# Fitting a nanobody to a head-tail adaptor protein

The head-tail adaptor protein from Dethiosulfovibrionaceae presents a mixed surface. Its strands and neighboring loops expose nonpolar side chains among acidic and basic ones, so a binder must cover the greasy patches without stranding a charge away from water or a partner.

Target sequence: MRAGQYRDRVEHRRVVKIKDAMGGFKNFEQRLGFRWANVAVPKARDNILAMQGVELRTHVVTVRDRPDAPQMGDILICRALRLRVLAARPDPANACVYLDCVSDKP

Starting nanobody (VHH): EVQLVESGGGLVQPGGSLTLSCAASGFTFSNYFDAWYRQAPGKKRELVAAIFPPDLTIYMDSVKGRFTISRDNAKNSVYLQMNSLRAEDTAVYYCARIRLGFDATASWGQGTLVTVSS

Predicted starting complex, target first:
């Protein structure tokens, strides 16, 4: 909730399906702009999953509670991290939304 | 709290197919995802596939196009369809349910052995 904890600059993208000329679909990453966020590193239990050859890392990303907040399926890019949003959990008392994310690569 | 039981492992020839099942019981938090991991003798446990609500799936590169993870919410079960099996797929396969959030934790099954004999 504190203003100082939103220190990470993230690029927000949305995957949209575009019909190709052959009648199939391909994915396109629509850029929706940049946002200030907090990108948390999970506690030691998540690191155990990574240590056992589990290369799927989870992060909680906190953003302000706004109508344009990232949603399930969106991609967030922060420095070297490329994250897929799995769930959005609003917290009205703290005027924020918690985004449960995983890295987009194993 | 949540208990996971894998089944469906066995001996199969290269090029063959198997379907692994993972039955979940007990209490589960509302925000979680399911995954299949495997561990070959002398190797580290590695992610094979994960399925996230409602329908997002992720696969390790070596199994893409051959394996399919799926979920049946009515049966509280997770499946791994394995096609075009290779000797390097030989491993103990584990089902995992991972809670999302700040204190993410994993529940593991006991494993089911898949042997692909050449």
């Amino acid at each position: 909730m504190r203003a100082g904890q939103y220190r990470d600059r993230v690029e927000h993208r949305r995957v949209v399906k575009i019909k190709d000329a052959m009648g199939g679909f391909k994915n396109f990453e629509q850029r929706l702009g940049f946002r200030w966020a907090n990108v948390a590193v999970p506690k030691a239990r998540d690191n155990i999953l990574a240590m056992q050859g589990v290369e799927l890392r989870t992060h909680v990303v906190t953003v302000r509670d706004r109508p344009d907040a990232p949603q399930m399926g969106d991609i967030l890019i922060c420095r070297a991290l490329r994250l897929r949003v799995l769930a959005a959990r609003p917290d009205p008392a703290n005027a924020c939304v918690y985004l449960d994310c995983v890295s987009d690569k194993p | 709290e949540v208990q996971l039981v894998e089944s469906g492992g066995g001996l199969v020839q290269p090029g063959g197919s198997l379907t692994l099942s993972c039955a979940a019981s007990g209490f589960t938090f509302s925000n979680y995802f399911d995954a299949w991991y495997r561990q070959a003798p002398g190797k580290k446990r590695e992610l094979v596939a994960a399925i996230f609500p409602p329908d997002l799936t992720i696969y390790m590169d070596s199994v893409k196009g051959r394996f399919t993870i799926s979920r049946d919410n009515a049966k509280n079960s997770v499946y791994l369809q394995m096609n075009s099996l290779r000797a390097e797929d030989t491993a103990v396969y584990y089902c995992a349910r991972i809670r999302l959030g700040f204190d993410a934790t994993a529940s593991w099954g006991q494993g089911t052995l898949v042997t692909v004999s050449s």

All structures and binding changes here are computed predictions, not measurements. Numbering runs sequentially along each chain rather than following an antibody scheme, and residues belong to the binder unless marked as the target's.

In the starting design, F33 of CDR1 and framework L47 meet target L56. In CDR2, F52 covers target L56, L86 and V102, while I98, L100 and F102 of CDR3 add further packing. Each variant is built on the best design so far, called the current lead, and compared with it.

## I58R

The predicted effect of I58R on binding is favorable. In CDR2, I58 rests against target P106. The longer arginine instead forms a hydrogen bond to the backbone of target S103 and a salt bridge with target D104, while L47 gains contact with target V54. A positive hydrogen-bond donor appears to suit this polar strand end. The variant becomes the current lead.

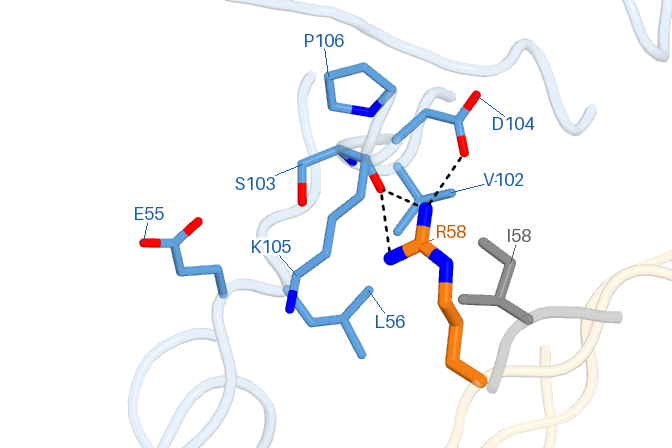
I58R near target S103, D104 and P106, with the old side chain gray, the new one orange and target residues blue. Dashes in these pictures mark polar contacts in a single prediction; the discussion ignores those that don't recur across predictions.

## F102R

As a result of F102R, predicted affinity falls. The CDR3 phenylalanine lies against target A40, V60 and Y98, whereas arginine only grazes target R89. The pose shifts, and new contacts from N31, P53 and P54 apparently cannot make up for the lost packing. The lead keeps F102.

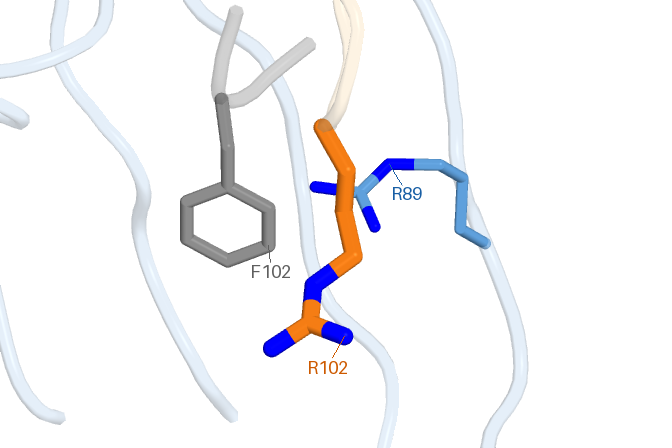
F102R beside target R89, with the old binder laid onto the new pose.

## F52I/R58K

Introducing F52I/R58K is expected to lower binding. Isoleucine keeps target L86 and V102 but no longer reaches target L56. Lysine leaves the arginine's partners to lie against target V54 and L56 and hydrogen-bond to the backbone of target E55. Contacts also appear elsewhere, including a salt bridge from D55 to target R84. Either CDR2 mutation could explain the decline, and neither is kept.

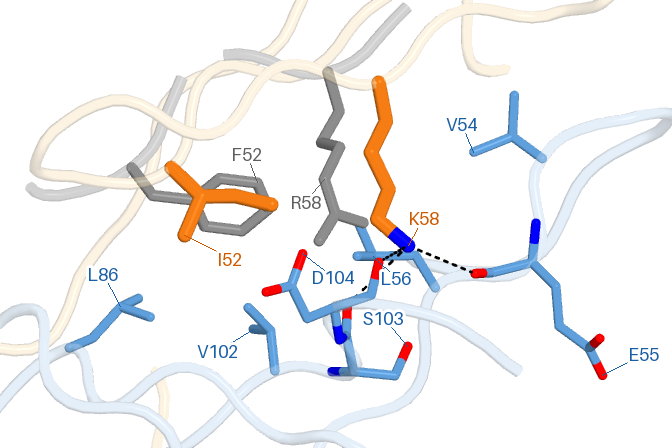
F52I/R58K among target V54, E55, L56, L86, V102 and D104.

## F102R/D103A

Against the current lead, F102R/D103A is predicted to bind far worse. Position 102 again loses its nonpolar contacts, and in a shifted pose its positive charge sits near target R89, probably causing repulsion. Position 103 merely trades a faint contact with target K43 for one with target D46. The drop exceeds that of F102R alone, suggesting that D103A adds a cost. The lead is unchanged.

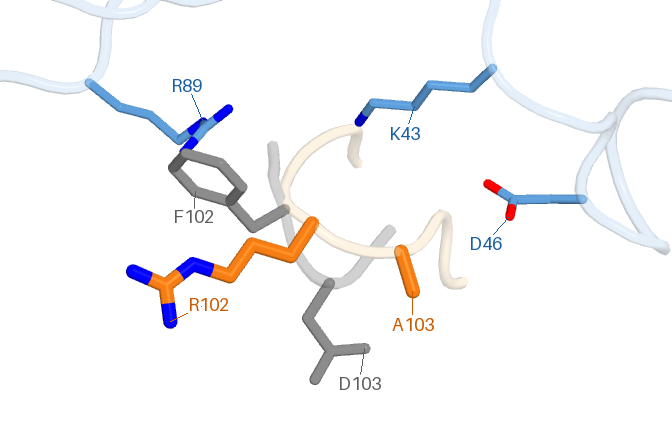
F102R/D103A near target K43, D46 and R89, with the old binder laid onto the new pose.

## F102D/A104L

The computed effect of F102D/A104L on binding is about neutral. Aspartate gives up the ring's contacts with target A40, V60 and Y98 and makes a main-chain hydrogen bond with target K43. Further along CDR3, A104 has no steady partner, but leucine reaches target P42 and I48. L47 loses target V54. A gain at 104 may offset a loss at 102, and the pair is not carried forward.

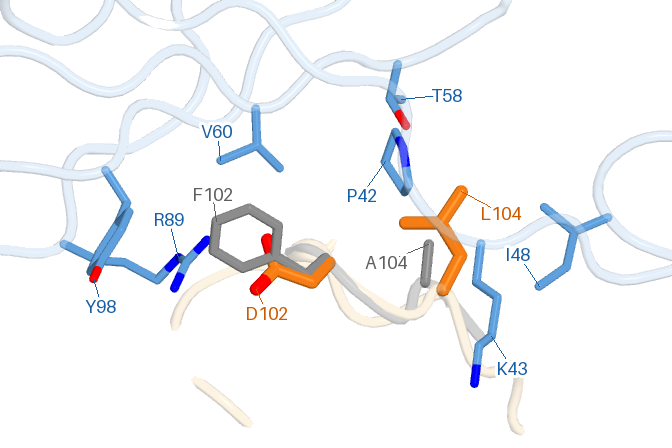
F102D/A104L with target P42, K43, I48, V60 and Y98.

## G101L/T105K

With G101L/T105K, much of the predicted affinity is lost. In the lead, the backbone of G101 hydrogen-bonds to target D100, and T105 has no consistent contact. The variant cannot be placed reliably, so its contacts are unknown. Leucine may crowd a position suited to glycine, although the lysine could also contribute. Both CDR3 mutations are dropped.

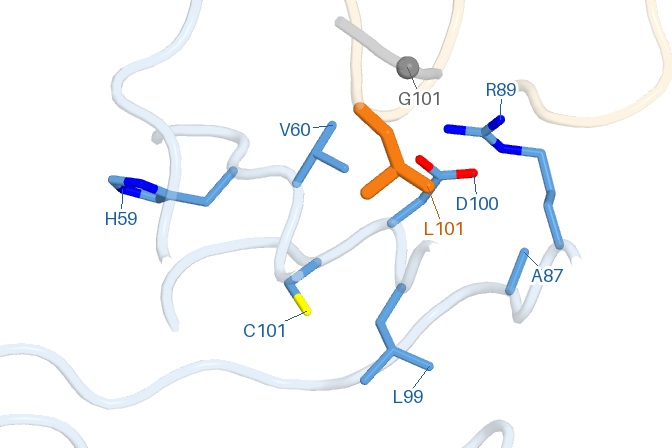
G101L near target V60, A87 and D100, with the variant laid onto the earlier design's pose.

## F52L/F102K

Introducing F52L/F102K sharply lowers modelled binding. Like isoleucine before it, L52 retains target L86 and V102 but misses target L56. K102 leaves the nonpolar patch and only brushes target R89. The pose shifts, with P53 replacing P54 against target M72. Removing two aromatic rings plausibly weakens packing in both loops, and the lead stands.

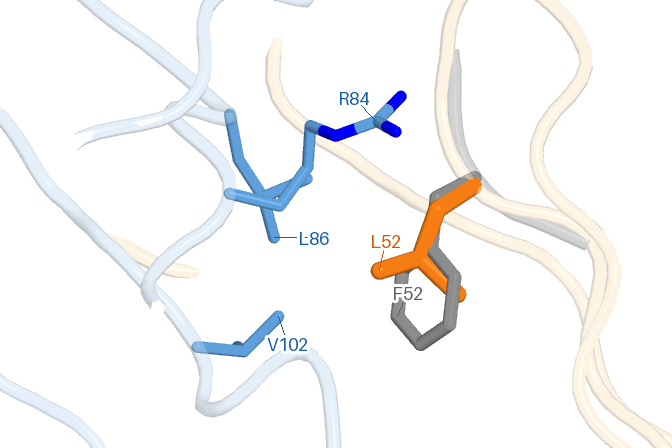
F52L near target R84, L86 and V102, with the old binder laid onto the new pose.

## N31D/P54G

Relative to the current lead, N31D/P54G is predicted to bind better. In CDR1, N31 lightly touches target A87, R89 and D100, and its replacement puts a negative charge near target D100. In CDR2, glycine loses most of the proline's contact with target M72, while framework L47 loses target V54. These contacts do not explain the improvement, and neither mutation can be credited alone. Both enter the lead alongside I58R.

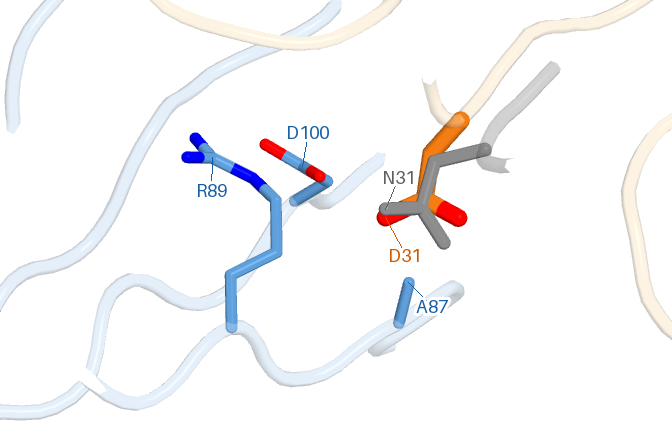
N31D beside target A87, R89 and D100.

## D103G

The predicted effect of D103G on binding is strongly unfavorable. D103 has no steady target contact in this lead, and the variant yields no dependable pose, so direct contacts offer no explanation. Glycine may make CDR3 too flexible, or the aspartate may help shape the loop, which would also fit the apparent cost of D103A. D103 stays.

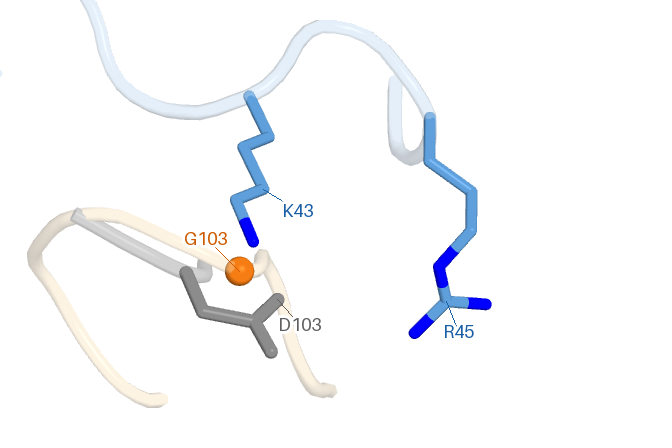
D103G near target K43 and R45, with the variant laid onto the earlier design's pose.

## F52W/P53L

As a result of F52W/P53L, computed affinity drops steeply. Tryptophan keeps the contacts that F52 makes with target L86 and V102 in this lead and adds target L56. However, L53 loses the proline's contact with target L86, and the salt bridge from R58 to target D104 disappears. A bulkier ring or the loss of a rigid proline may distort CDR2. Neither mutation is retained.

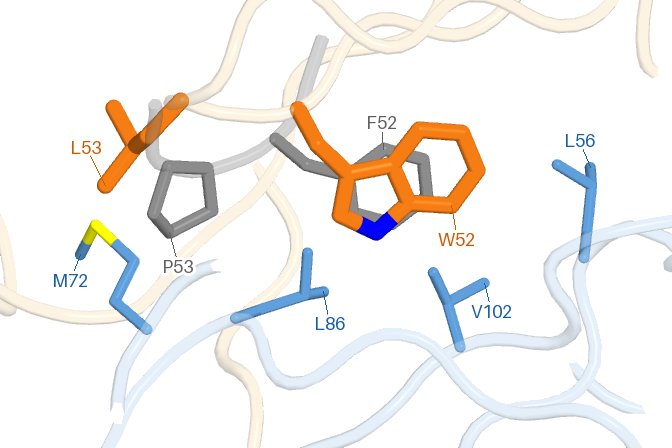
F52W/P53L with target L56, M72, L86 and V102.

## L56I/A104L

Introducing L56I/A104L is expected to raise binding. In CDR2, L56 only skims target R84, L86 and V102, whereas isoleucine settles against target R84. A104 scarcely reaches target P42, but leucine contacts target P42, A44, I48 and L49, and its backbone hydrogen-bonds to that of target K43.

Nearby packing rearranges as well: L47 moves from target L56 to target L49 and M51, and R58 gains target M51 as Y37 loses it. Filling the nonpolar loop surface is a plausible source of the gain, although A104L is not tested alone. Both mutations join the lead.

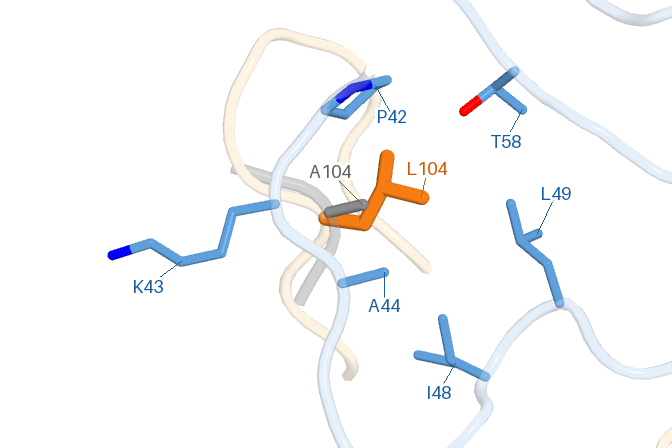
A104L among target P42, K43, A44, I48 and L49.

## P53F/L104E

Compared with the current lead, P53F/L104E is predicted to bind far worse. The binder adopts a different pose, in which position 53 exchanges target L86 for target M72. Of the leucine's partners, glutamate keeps only target L49, though it forms a salt bridge with target R57. That charge pair seems a poor return for the lost packing, but P53F may share responsibility. The lead is unchanged.

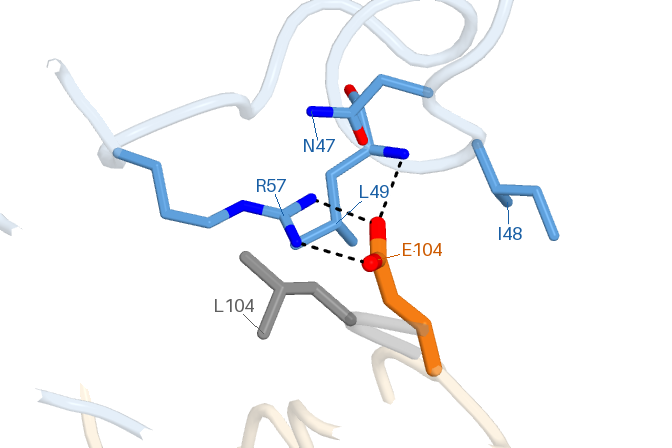
L104E near target I48, L49 and R57, with the old binder laid onto the new pose.

## I56L/F102D

The modelled effect of I56L/F102D on binding is strongly unfavorable. Either side chain at 56 contacts target R84. D102 preserves the main-chain hydrogen bond with target K43 but loses target A40, V60 and Y98, and both F33 and L47 lose target L49. The missing ring is the likelier cause. Unlike in F102D/A104L, the lead here already has L104, so that leucine offers no fresh compensation. I56 and F102 remain.

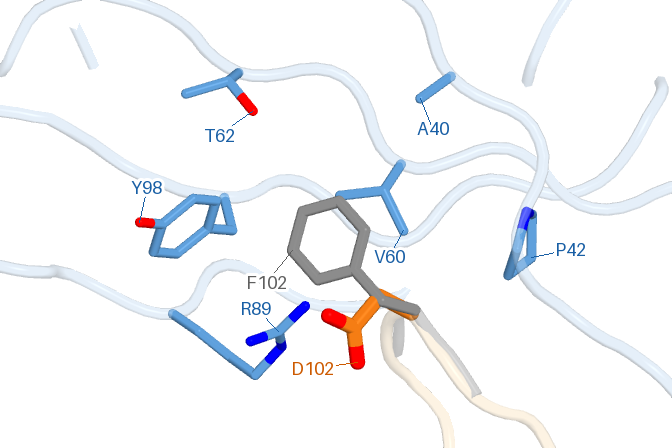
F102D with target A40, V60, R89 and Y98.

## F33V/A106K

With F33V/A106K, predicted affinity falls greatly. In the lead, F33 of CDR1 rests on target L49, and A106 of CDR3 just reaches target I48. No reliable pose emerges for the variant. Shrinking the ring or placing a charge beside a nonpolar loop could each be costly, and the pair is set aside.

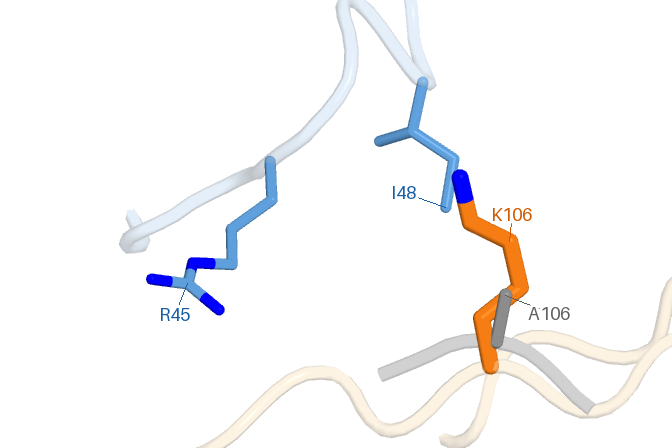
A106K near target R45 and I48, with the variant laid onto the earlier design's pose.

## Y59I/L100V

Introducing Y59I/L100V is predicted to lower binding severely. Y59 of CDR2 makes only glancing contact with target M51 and V54, while L100 of CDR3 lies against target L86 and D100. The variant's placement is too uncertain to interpret. Valine may be too short to replace leucine, or the tyrosine may support the nanobody's own structure. Neither mutation is adopted.

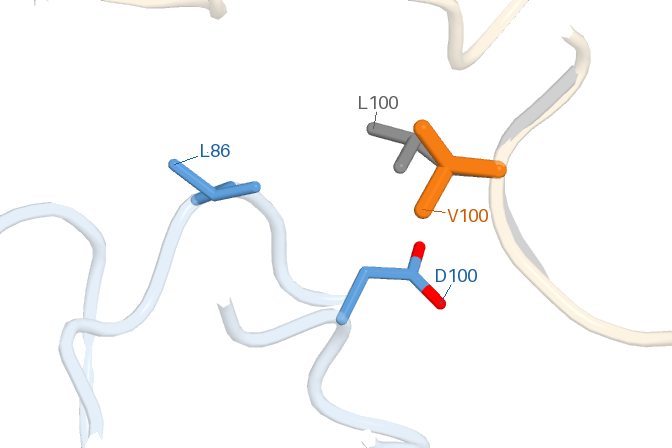
L100V near target L86 and D100, with the variant laid onto the earlier design's pose.

## F33V

Against the current lead, F33V is computed to bind far worse. Valine hardly reaches target L49, where phenylalanine makes close contact. Framework M60 also loses its packing against target Q52, and D61 loses its main-chain hydrogen bond to the same residue. The ring may therefore help hold this target loop against the framework. This mutation alone could account for the F33V/A106K result, leaving the effect of A106K unresolved. F33 stays.

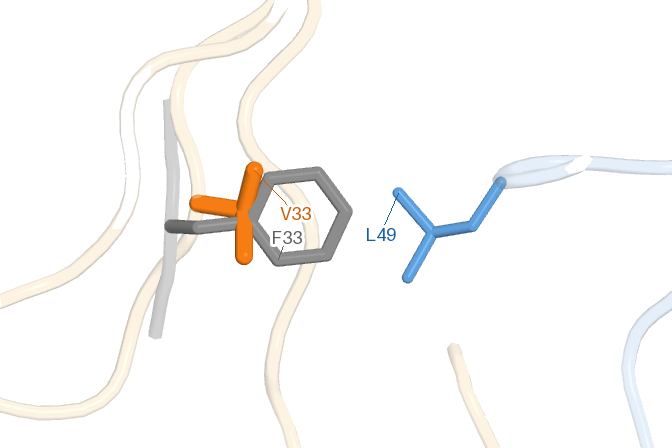
F33V beside target L49.

## The design carrying N31D/P54G/L56I/I58R/A104L

The best design overall is the lead established by L56I/A104L. It is predicted to bind far better than the start, and its interface is modelled with confidence.

Final sequence: EVQLVESGGGLVQPGGSLTLSCAASGFTFSDYFDAWYRQAPGKKRELVAAIFPGDITRYMDSVKGRFTISRDNAKNSVYLQMNSLRAEDTAVYYCARIRLGFDLTASWGQGTLVTVSS

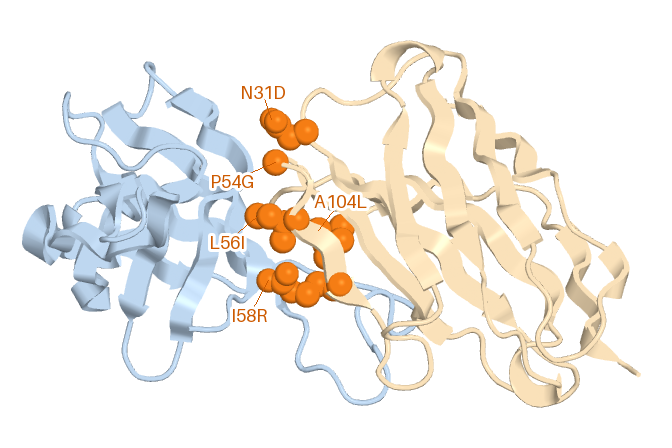
The whole final complex, with the target pale blue, the binder pale orange and side chains that differ from the start as orange spheres.

## What this target wants from a binder

The predictions favor nonpolar coverage of two regions. On the strands, they favor an aromatic F102 against target A40, V60 and Y98, together with F52, P53 and L100 around target L86 and I56 against target R84. On the loop spanning target P42 to G53, they favor a large ring at 33 and leucine at 104, supported by I98 and framework Y37, L47, M60 and D61.

Polar contacts border this packing. Arginine is preferred at 58, where the final model keeps its hydrogen bond to the backbone of target S103, though not the earlier salt bridge. CDR3 uses its own backbone to bond with target K43 and D100. The predictions also favor keeping D103 and the D31/G54 pair, for reasons the contacts leave unclear.

The clearest changes to avoid are a positive charge at 102 near target R89, a small side chain such as valine at 33, and glycine at 103. Evidence from paired mutations, which is less decisive, also argues against acidic residues at 102 or 104 and against replacing F52, P53, L100 or G101.